# Changing a minibinder against a BsuPI domain protein

The target is the intracellular proteinase inhibitor BsuPI domain-containing protein.

Target sequence: MKKKFIIILFCLILSGCSPKFDQTESGIMDDITFELISKNINLNTRVEYNIKLTNNSDYTIIQNNVLFGFINDPEEHGETTNPFRVLATGNRLNIKPGESVELSVSFSPTFYKEFTESEVRIANIYIVGYVDRLKEENRFEFTTSLALQ

Starting binder sequence: GIDLKNKTLEEIEKEIQKLVKENPNGEIVLGGKTLPLEPNMVATFQSKEDSVLTLYVQDPEKPIPAYQIVVDKEDQEIIVDPLGKVQ

A model of the two together, with the target as the first chain:
């Protein structure tokens, strides 16, 4: 009994040296979270949001980009895909498990005014990045929603 | 390609900037990907940490860079991510 369990455990440890990352099996999409820290909407100058990215995964996010956009109401724009996205600034490399980074999103009032009041209540956040190694097989990407109220 | 083994990150940065500048309506090949370029695009320094260099290829007047380029000298890799859409 013990020897069979030890052999099985040893084989699992050796098999646990996985040569590839699988975004779906890793659960990383549930473990990277975003929250609104603050917003400053000045229609004469700039619209700015500060958001916090938290890495709750077991992986180090060695590099990533975060794009921010509003939800498009198809009745208002005829499209469900938002073609206007803004790159967040203030990011960094090597976000270890449990670490957070504060990001800034800033854009012109002209862009903001293209959206209705209901559309600016929810952001579409897109992230693309790499875990552990800068290799194509370690790449992840996904979209999530962020309440802006 | 770019010689990742024998060049410093500074030399690689300058070489990428030159490639982008010299092909304003052409294409360049980096990291096994073909990058169509537009006339106003420049390669802009983003960050450098340890053996990793990060650049954007962008039109400074647009809100999103067209590409991010990540060079890792230790792993001998160039990664290119398209971020923006040409409008």
């Amino acid at each position: 009994m013990k020897k069979k369990f030890i052999i099985i455990l040893f084989c699992l440890i050796l098999s646990g040296c996985s040569p590839k990352f699988d975004q779906t099996e890793s659960g990383i999409m549930d473990d990277i979270t975003f929250e609104l820290i603050s917003k400053n909407i000045n229609l004469n100058t700039r619209v700015e949001y500060n958001i916090k990215l938290t890495n709750n995964s077991d992986y180090t996010i060695i590099q990533n980009n975060v794009l921010f956009g509003f939800i498009n109401d198809p009745e208002e724009h005829g499209e469900t895909t938002n073609p206007f996205r803004v790159l967040a600034t203030g990011n960094r490399l090597n976000i270890k498990p449990g670490e957070s980074v504060e990001l800034s999103v800033s854009f012109s009032p002209t862009f903001y005014k293209e959206f209705t009041e209901s559309e600016v209540r929810i952001a579409n956040i897109y992230i693309v990045g790499y875990v552990d190694r800068l290799k194509e097989e370690n790449r992840f990407e996904f979209t999530t929603s962020l309440a802006l109220q | 390609g770019i010689d990742l083994k024998n060049k410093t990150l500074e030399e690689i940065e300058k070489e990428i900037q030159k490639l982008v500048k010299e092909n304003p309506n052409g294409e360049i090949v980096l990291g096994g990907k073909t990058l169509p370029l537009e006339p106003n695009m420049v390669a802009t320094f983003q960050s450098k940490e340890d053996s990793v260099l990060t650049l954007y290829v962008q039109d400074p007047e647009k809100p999103i860079p067209a590409y991010q380029i990540v060079v890792d000298k230790e792993d001998q890799e160039i990664i290119v991510d398209p971020l923006g859409k040409v409008q």

All structures and binding effects here are computed predictions, not experimental measurements.

1. Does Y56V sacrifice binding strength, given that the binder's Tyr56, on strand 4, rests against the target's Leu87? Yes, predicted strength is sacrificed, and the starting design remains the parent sequence. No reliable bound arrangement emerges, so it is only an inference that valine is too small to cover the leucine.

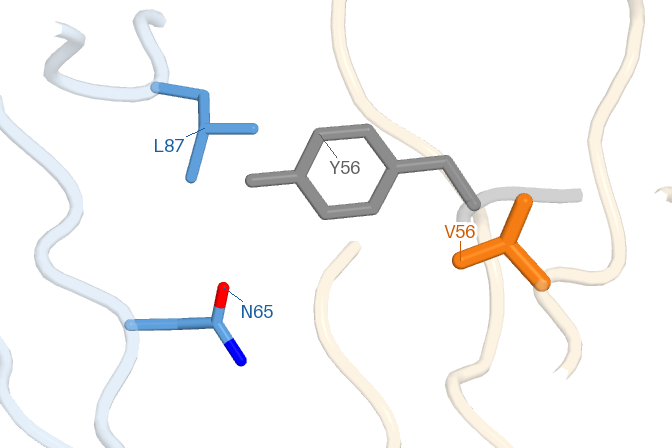
Y56V is shown with the old side chain in gray, the new one in orange, and the target's Asn65 and Leu87 in blue. In every panel, a dashed line is a polar contact in that particular model; some don't hold up in repeat predictions, and the text doesn't count them.

2. Does binding rise after D81S, which replaces a strand 6 aspartate that hydrogen-bonds to the target's Tyr130 and forms a salt bridge with its Arg139? No, predicted binding falls, and the parent sequence stays. The variant cannot be placed with confidence; serine probably lacks the reach and charge to hold both partners.

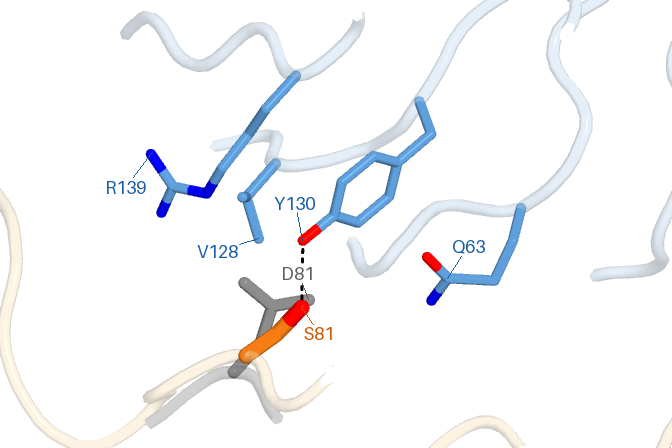
D81S is shown with the target's Gln63, Val128, Tyr130 and Arg139.

3. What is the expected affinity change for I79M, at a strand 6 position touching the target's Tyr130? None to speak of, so the change is not kept. Methionine retains that contact and also reaches the target's Leu134 and Lys135. The cost of ordering a flexible side chain may offset the extra packing.

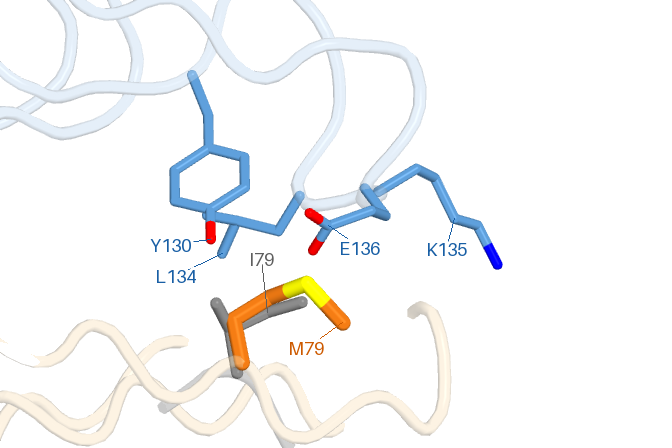
I79M appears beside the target's Tyr130, Leu134 and Lys135.

4. Do the loop changes P63R and L83S improve recognition, where the binder's Pro63 grazes the target's Arg85 and Leu87, and binder Leu83 meets target Asn65? No, predicted recognition worsens, and both are dropped. Without a dependable model of the complex, contacts cannot explain the loss or assign it to either change.

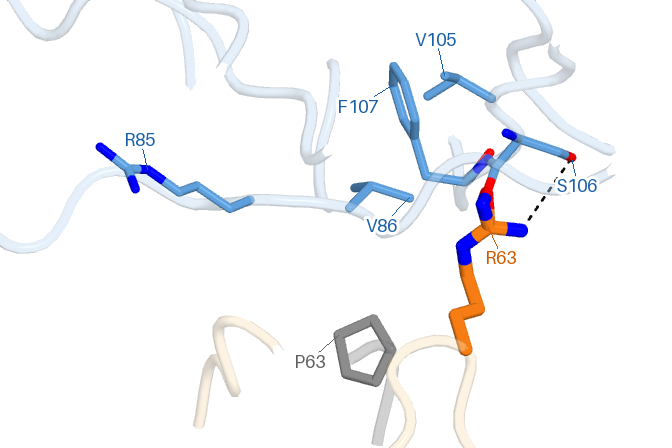
P63R is drawn with the target's Arg85, Val86 and Phe107.

5. Do Y56G, D75Q and D81L sacrifice strength, replacing residues that respectively touch the target's Leu87, pair with its Arg133, and engage its Tyr130 and Arg139? Yes, computed strength drops, and the parent sequence stands. No convincing binding mode appears. Removing an aromatic ring and the acidic partners of both arginines could each contribute.

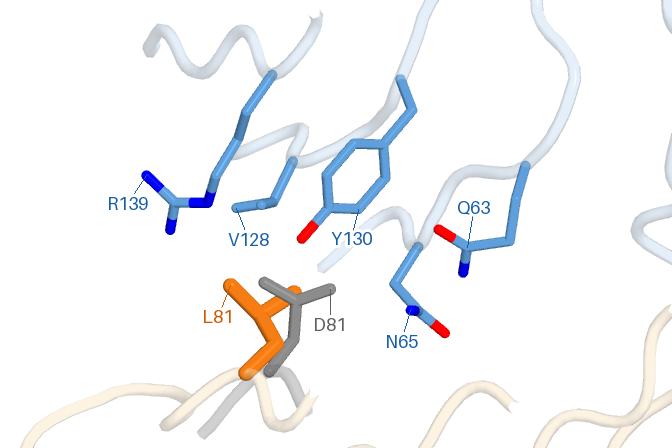
D81L is shown near the target's Val128, Tyr130 and Arg139.

6. Does binding rise after K33M, E49D and P63A, whose original residues respectively brush the target's Glu136, lean on its Leu93, and skim its Arg85 and Leu87? No, predicted binding stays flat, and none is retained. In the binder, Met33 has no lasting contact, Asp49 only grazes target Leu93 and Asn94, and Ala63 keeps proline's light touches. Binder Val86 newly meets target Phe84, so small gains and losses may cancel.

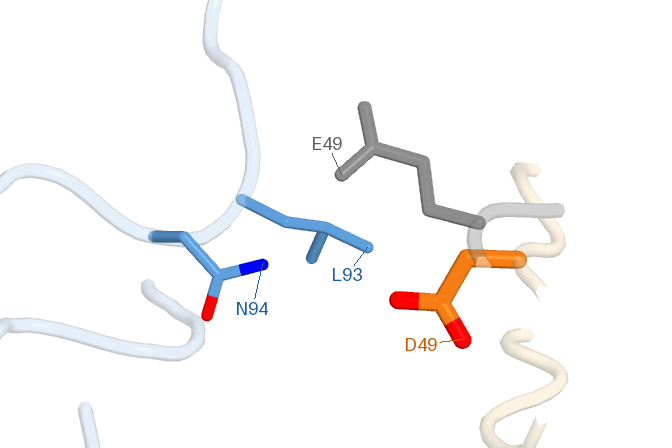
E49D appears with the target's Leu93 and Asn94.

7. What affinity change is expected from I79L and L83H, at positions touching the target's Tyr130 and Asn65 respectively? A decrease, leaving the parent sequence in place. The bound arrangement is uncertain. Leucine's different branching or histidine's polarity might fit poorly, but their effects cannot be separated.

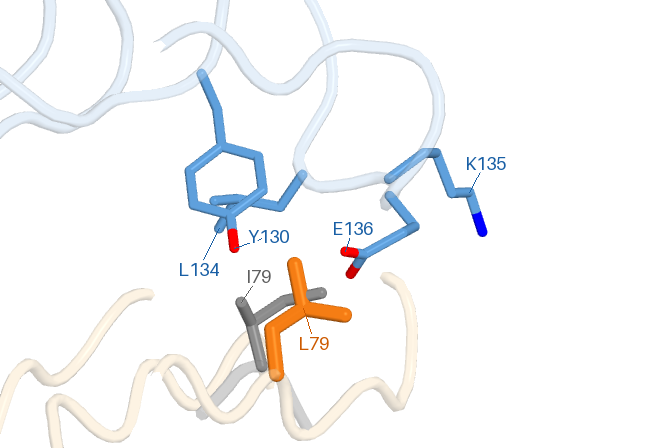
I79L is drawn with the target's Tyr130, Leu134 and Lys135.

8. Do S47Q and V70I improve recognition, where the strand 3 serine hardly reaches the target's Leu93 and the strand 5 valine contacts its Gln63 and Leu134? Yes, predicted recognition improves greatly, and this variant becomes the parent sequence. Binder Gln47 hydrogen-bonds to the backbone of the target's Asn91 and lies against its Arg92 and Leu93. Binder Ile70 adds target Tyr130 to valine's contacts. Both larger side chains plausibly fill spare room, though neither can take sole credit.

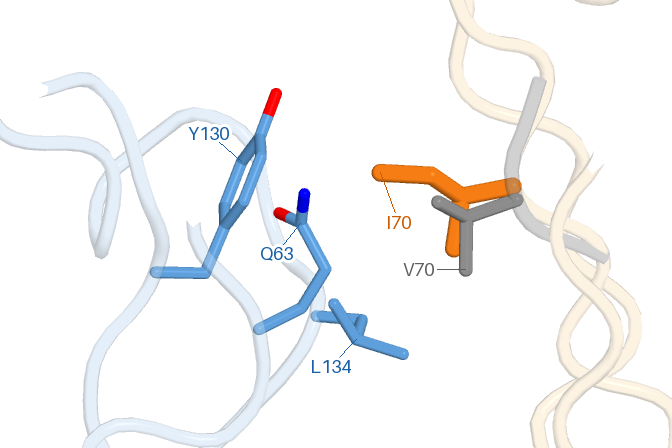
V70I is shown among the target's Gln63, Tyr130 and Leu134.

9. Do N40D, Y56I and I64T sacrifice strength, when the loop asparagine has no stable contact, the tyrosine now engages target Asn65 and Leu87, and the loop isoleucine touches target Leu67, Arg85 and Val86? No, predicted strength improves, and all three are carried forward. Binder Asp40 remains unengaged, Ile56 still covers target Leu87, and binder Thr64 hydrogen-bonds to the backbone of target Arg85. Binder Gln46 now bonds to target Asn65, perhaps substituting for the tyrosine, while binder Pro63 settles against target Phe84 and Phe111. A better-seated loop may explain the shared gain.

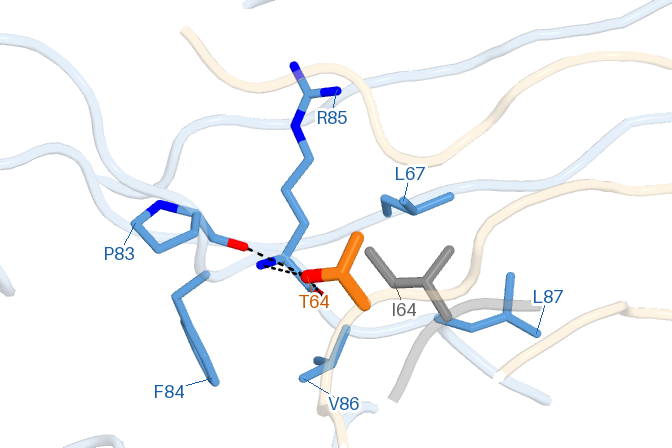
I64T appears with the target's Leu67, Phe84, Arg85 and Val86.

10. Does binding rise after T54E, where the strand 4 threonine lightly touches the target's Gln63 and Asn65? No, modelled binding falls, and threonine stays. Glutamate gains a hydrogen bond to target Gln63, and binder Asp75 pairs with target Lys135, but binder Ile70 loses target Leu134. Crowding a charge into the interface may cost more than the new bonds return.

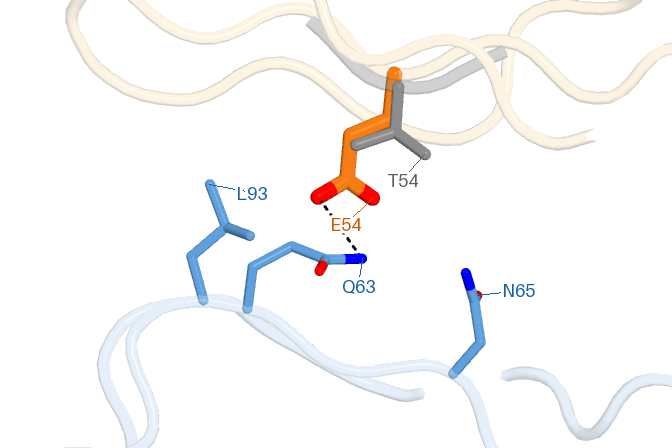
T54E is drawn with the target's Gln63, Asn65 and Leu93.

11. What is the expected affinity change for Q47D with I70V, where glutamine rests on the target's Leu93 and isoleucine on its Gln63, Tyr130 and Leu134? A large decrease, so neither is kept. Aspartate still touches target Leu93, but binder Val52 no longer does, and binder Val70 misses target Tyr130. The shorter side chains probably loosen the packing, and a charge beside the leucine may add to the cost.

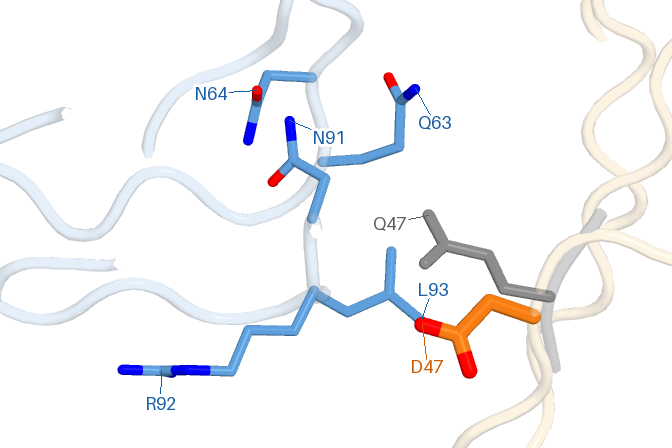
Q47D is shown near the target's Asn91, Arg92 and Leu93.

12. Do Q47E, D81N and K85E improve recognition, where glutamine touches target Leu93, aspartate holds target Tyr130 and Arg139, and the loop lysine has a backbone hydrogen bond to target Arg85? No, predicted recognition worsens, and the parent sequence stays. Binder Glu47 bonds to the backbone of target Leu93, and binder Asp75 pairs with target Lys135. However, binder Asn81 hydrogen-bonds to its partners without a salt bridge, and binder Glu85 merely brushes target Thr81 and Asn82. These losses may outweigh the gains.

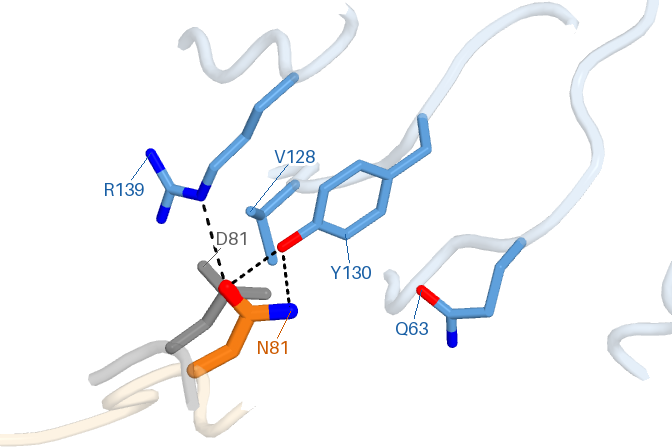
D81N appears with the target's Gln63, Val128, Tyr130 and Arg139.

13. Does P63I sacrifice strength, now that this loop proline lies against the target's Phe84 and Phe111? No, computed strength improves, and the change joins the parent sequence. Isoleucine keeps the target's Phe111 and exchanges its Phe84 for its Val86. A larger, branched hydrocarbon likely suits this nonpolar patch, and removing proline may also let the loop adjust.

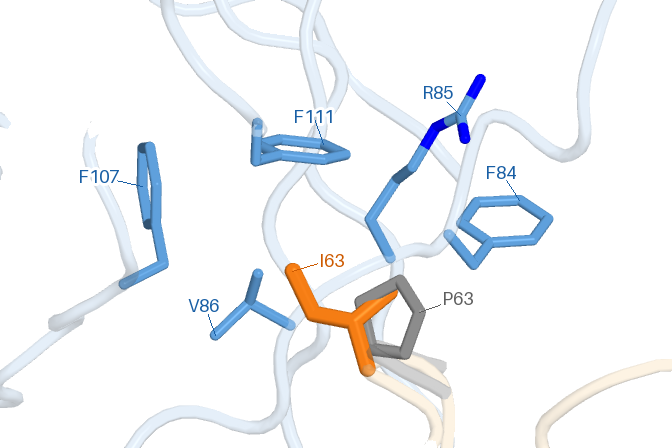
P63I is drawn with the target's Phe84, Val86 and Phe111.

14. Does binding rise after D81W, which replaces the aspartate bonded to the target's Tyr130 and Arg139? No, predicted binding falls sharply, and aspartate stays. Tryptophan presses against target Val128 and Arg139 without the hydrogen bond or salt bridge. Despite new contacts elsewhere, binder Ile63 and Thr64 release target Val86 and Arg85, suggesting that the bulky ring also shifts the binder.

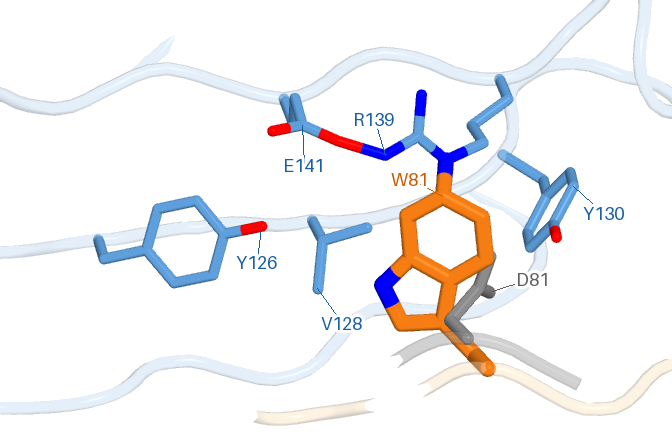
D81W is shown with the target's Tyr126, Val128, Tyr130 and Arg139.

15. What affinity change is expected from T64K, where threonine nestles against the target's Arg85 and hydrogen-bonds to its backbone? A decrease, so the change is discarded. Lysine finds no lasting partner. It probably cannot reproduce the short hydroxyl's bond, and its positive charge may be unwelcome near arginine.

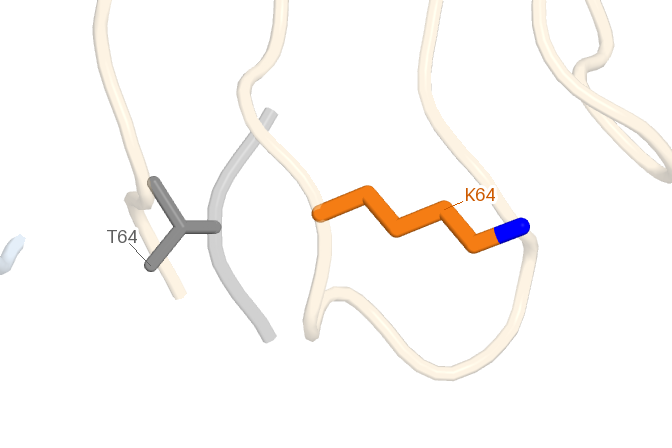
T64K is shown with the old binder overlaid on the new pose and no target residue close enough to draw.

16. Do E49K, E77T and D81N improve recognition, replacing strand residues that respectively touch the target's Leu93, pair with its Lys135, and hold its Tyr130 and Arg139? No, modelled recognition worsens greatly, and none is kept. Binder Lys49 still meets the leucine, but binder Thr77 has no stable contact, and binder Asn81 retains only a hydrogen bond to the arginine. Losing acids opposite this positively charged stretch is a likely collective cause.

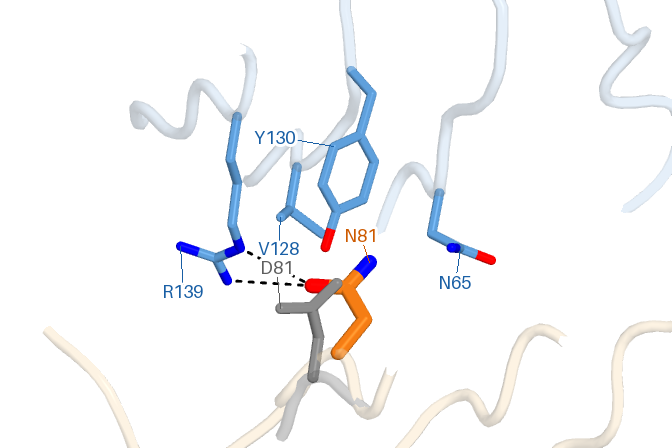
D81N appears beside the target's Asn65, Val128, Tyr130 and Arg139.

17. Do E49K, I63P and T64S sacrifice strength, where the old residues respectively contact the target's Leu93, its Val86 and Phe111, and its Arg85? Yes, much predicted strength is lost, and the parent sequence stands. Lysine keeps the leucine contact, while proline touches target Phe84 and serine only grazes it. Binder Pro65 loses target Leu67 and Leu87, and binder Asp75 loses target Arg133. Although other contacts form, the loop seems unseated. Undoing P63I probably contributes, but the other changes may too.

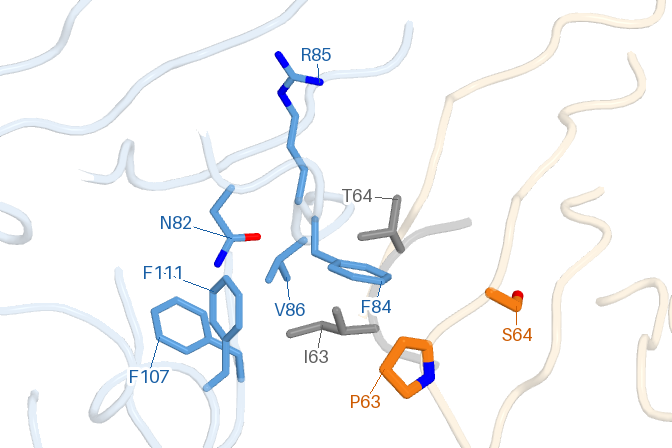
I63P and T64S are drawn with the target's Phe84, Arg85, Val86 and Phe111.

The best design is variant 13, which carries N40D, S47Q, Y56I, P63I, I64T and V70I and is predicted to bind far better than the start.

Final binder sequence: GIDLKNKTLEEIEKEIQKLVKENPNGEIVLGGKTLPLEPDMVATFQQKEDSVLTLIVQDPEKITPAYQIIVDKEDQEIIVDPLGKVQ

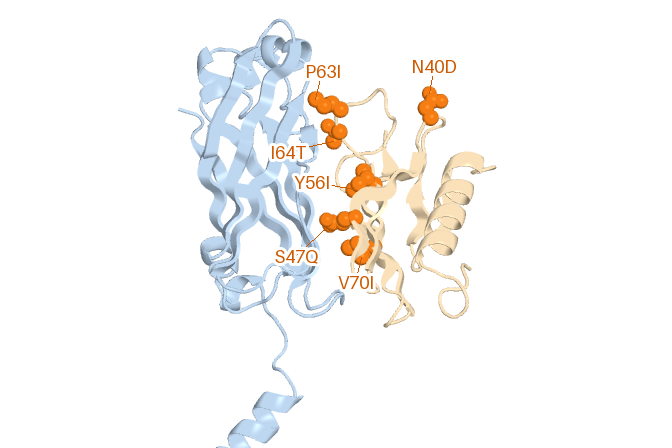
The final complex shows the target in pale blue, the binder in pale orange, and side chains that differ from the start as orange spheres.

What does this target want from a binder? The predictions favor close packing from the binder's strands, with Gln47 against target Leu93 and binder Ile70 against target Gln63, Tyr130 and Leu134, two changes that helped as a pair. They also favor a substantial hydrophobic side chain at binder position 56 over target Leu87. In the binder's loop, they prefer isoleucine at 63 for target Val86 and Phe111, and threonine at 64 for the backbone of target Arg85.

The preferred polar contacts center on binder Asp81, which engages target Tyr130 and Arg139; every variant replacing it fares worse. The best design also keeps binder Asp75 and Glu77 opposite target Arg133 and Lys135, and binder Gln46 and Gln68 bonded to target Asn65, though none is tested alone.

The predictions disfavor stripping away those acids, shortening binder positions 47 and 70 together, and placing glutamate at 54, lysine at 64 or tryptophan at 81. Extra contacts appear to be of little use when they displace established ones.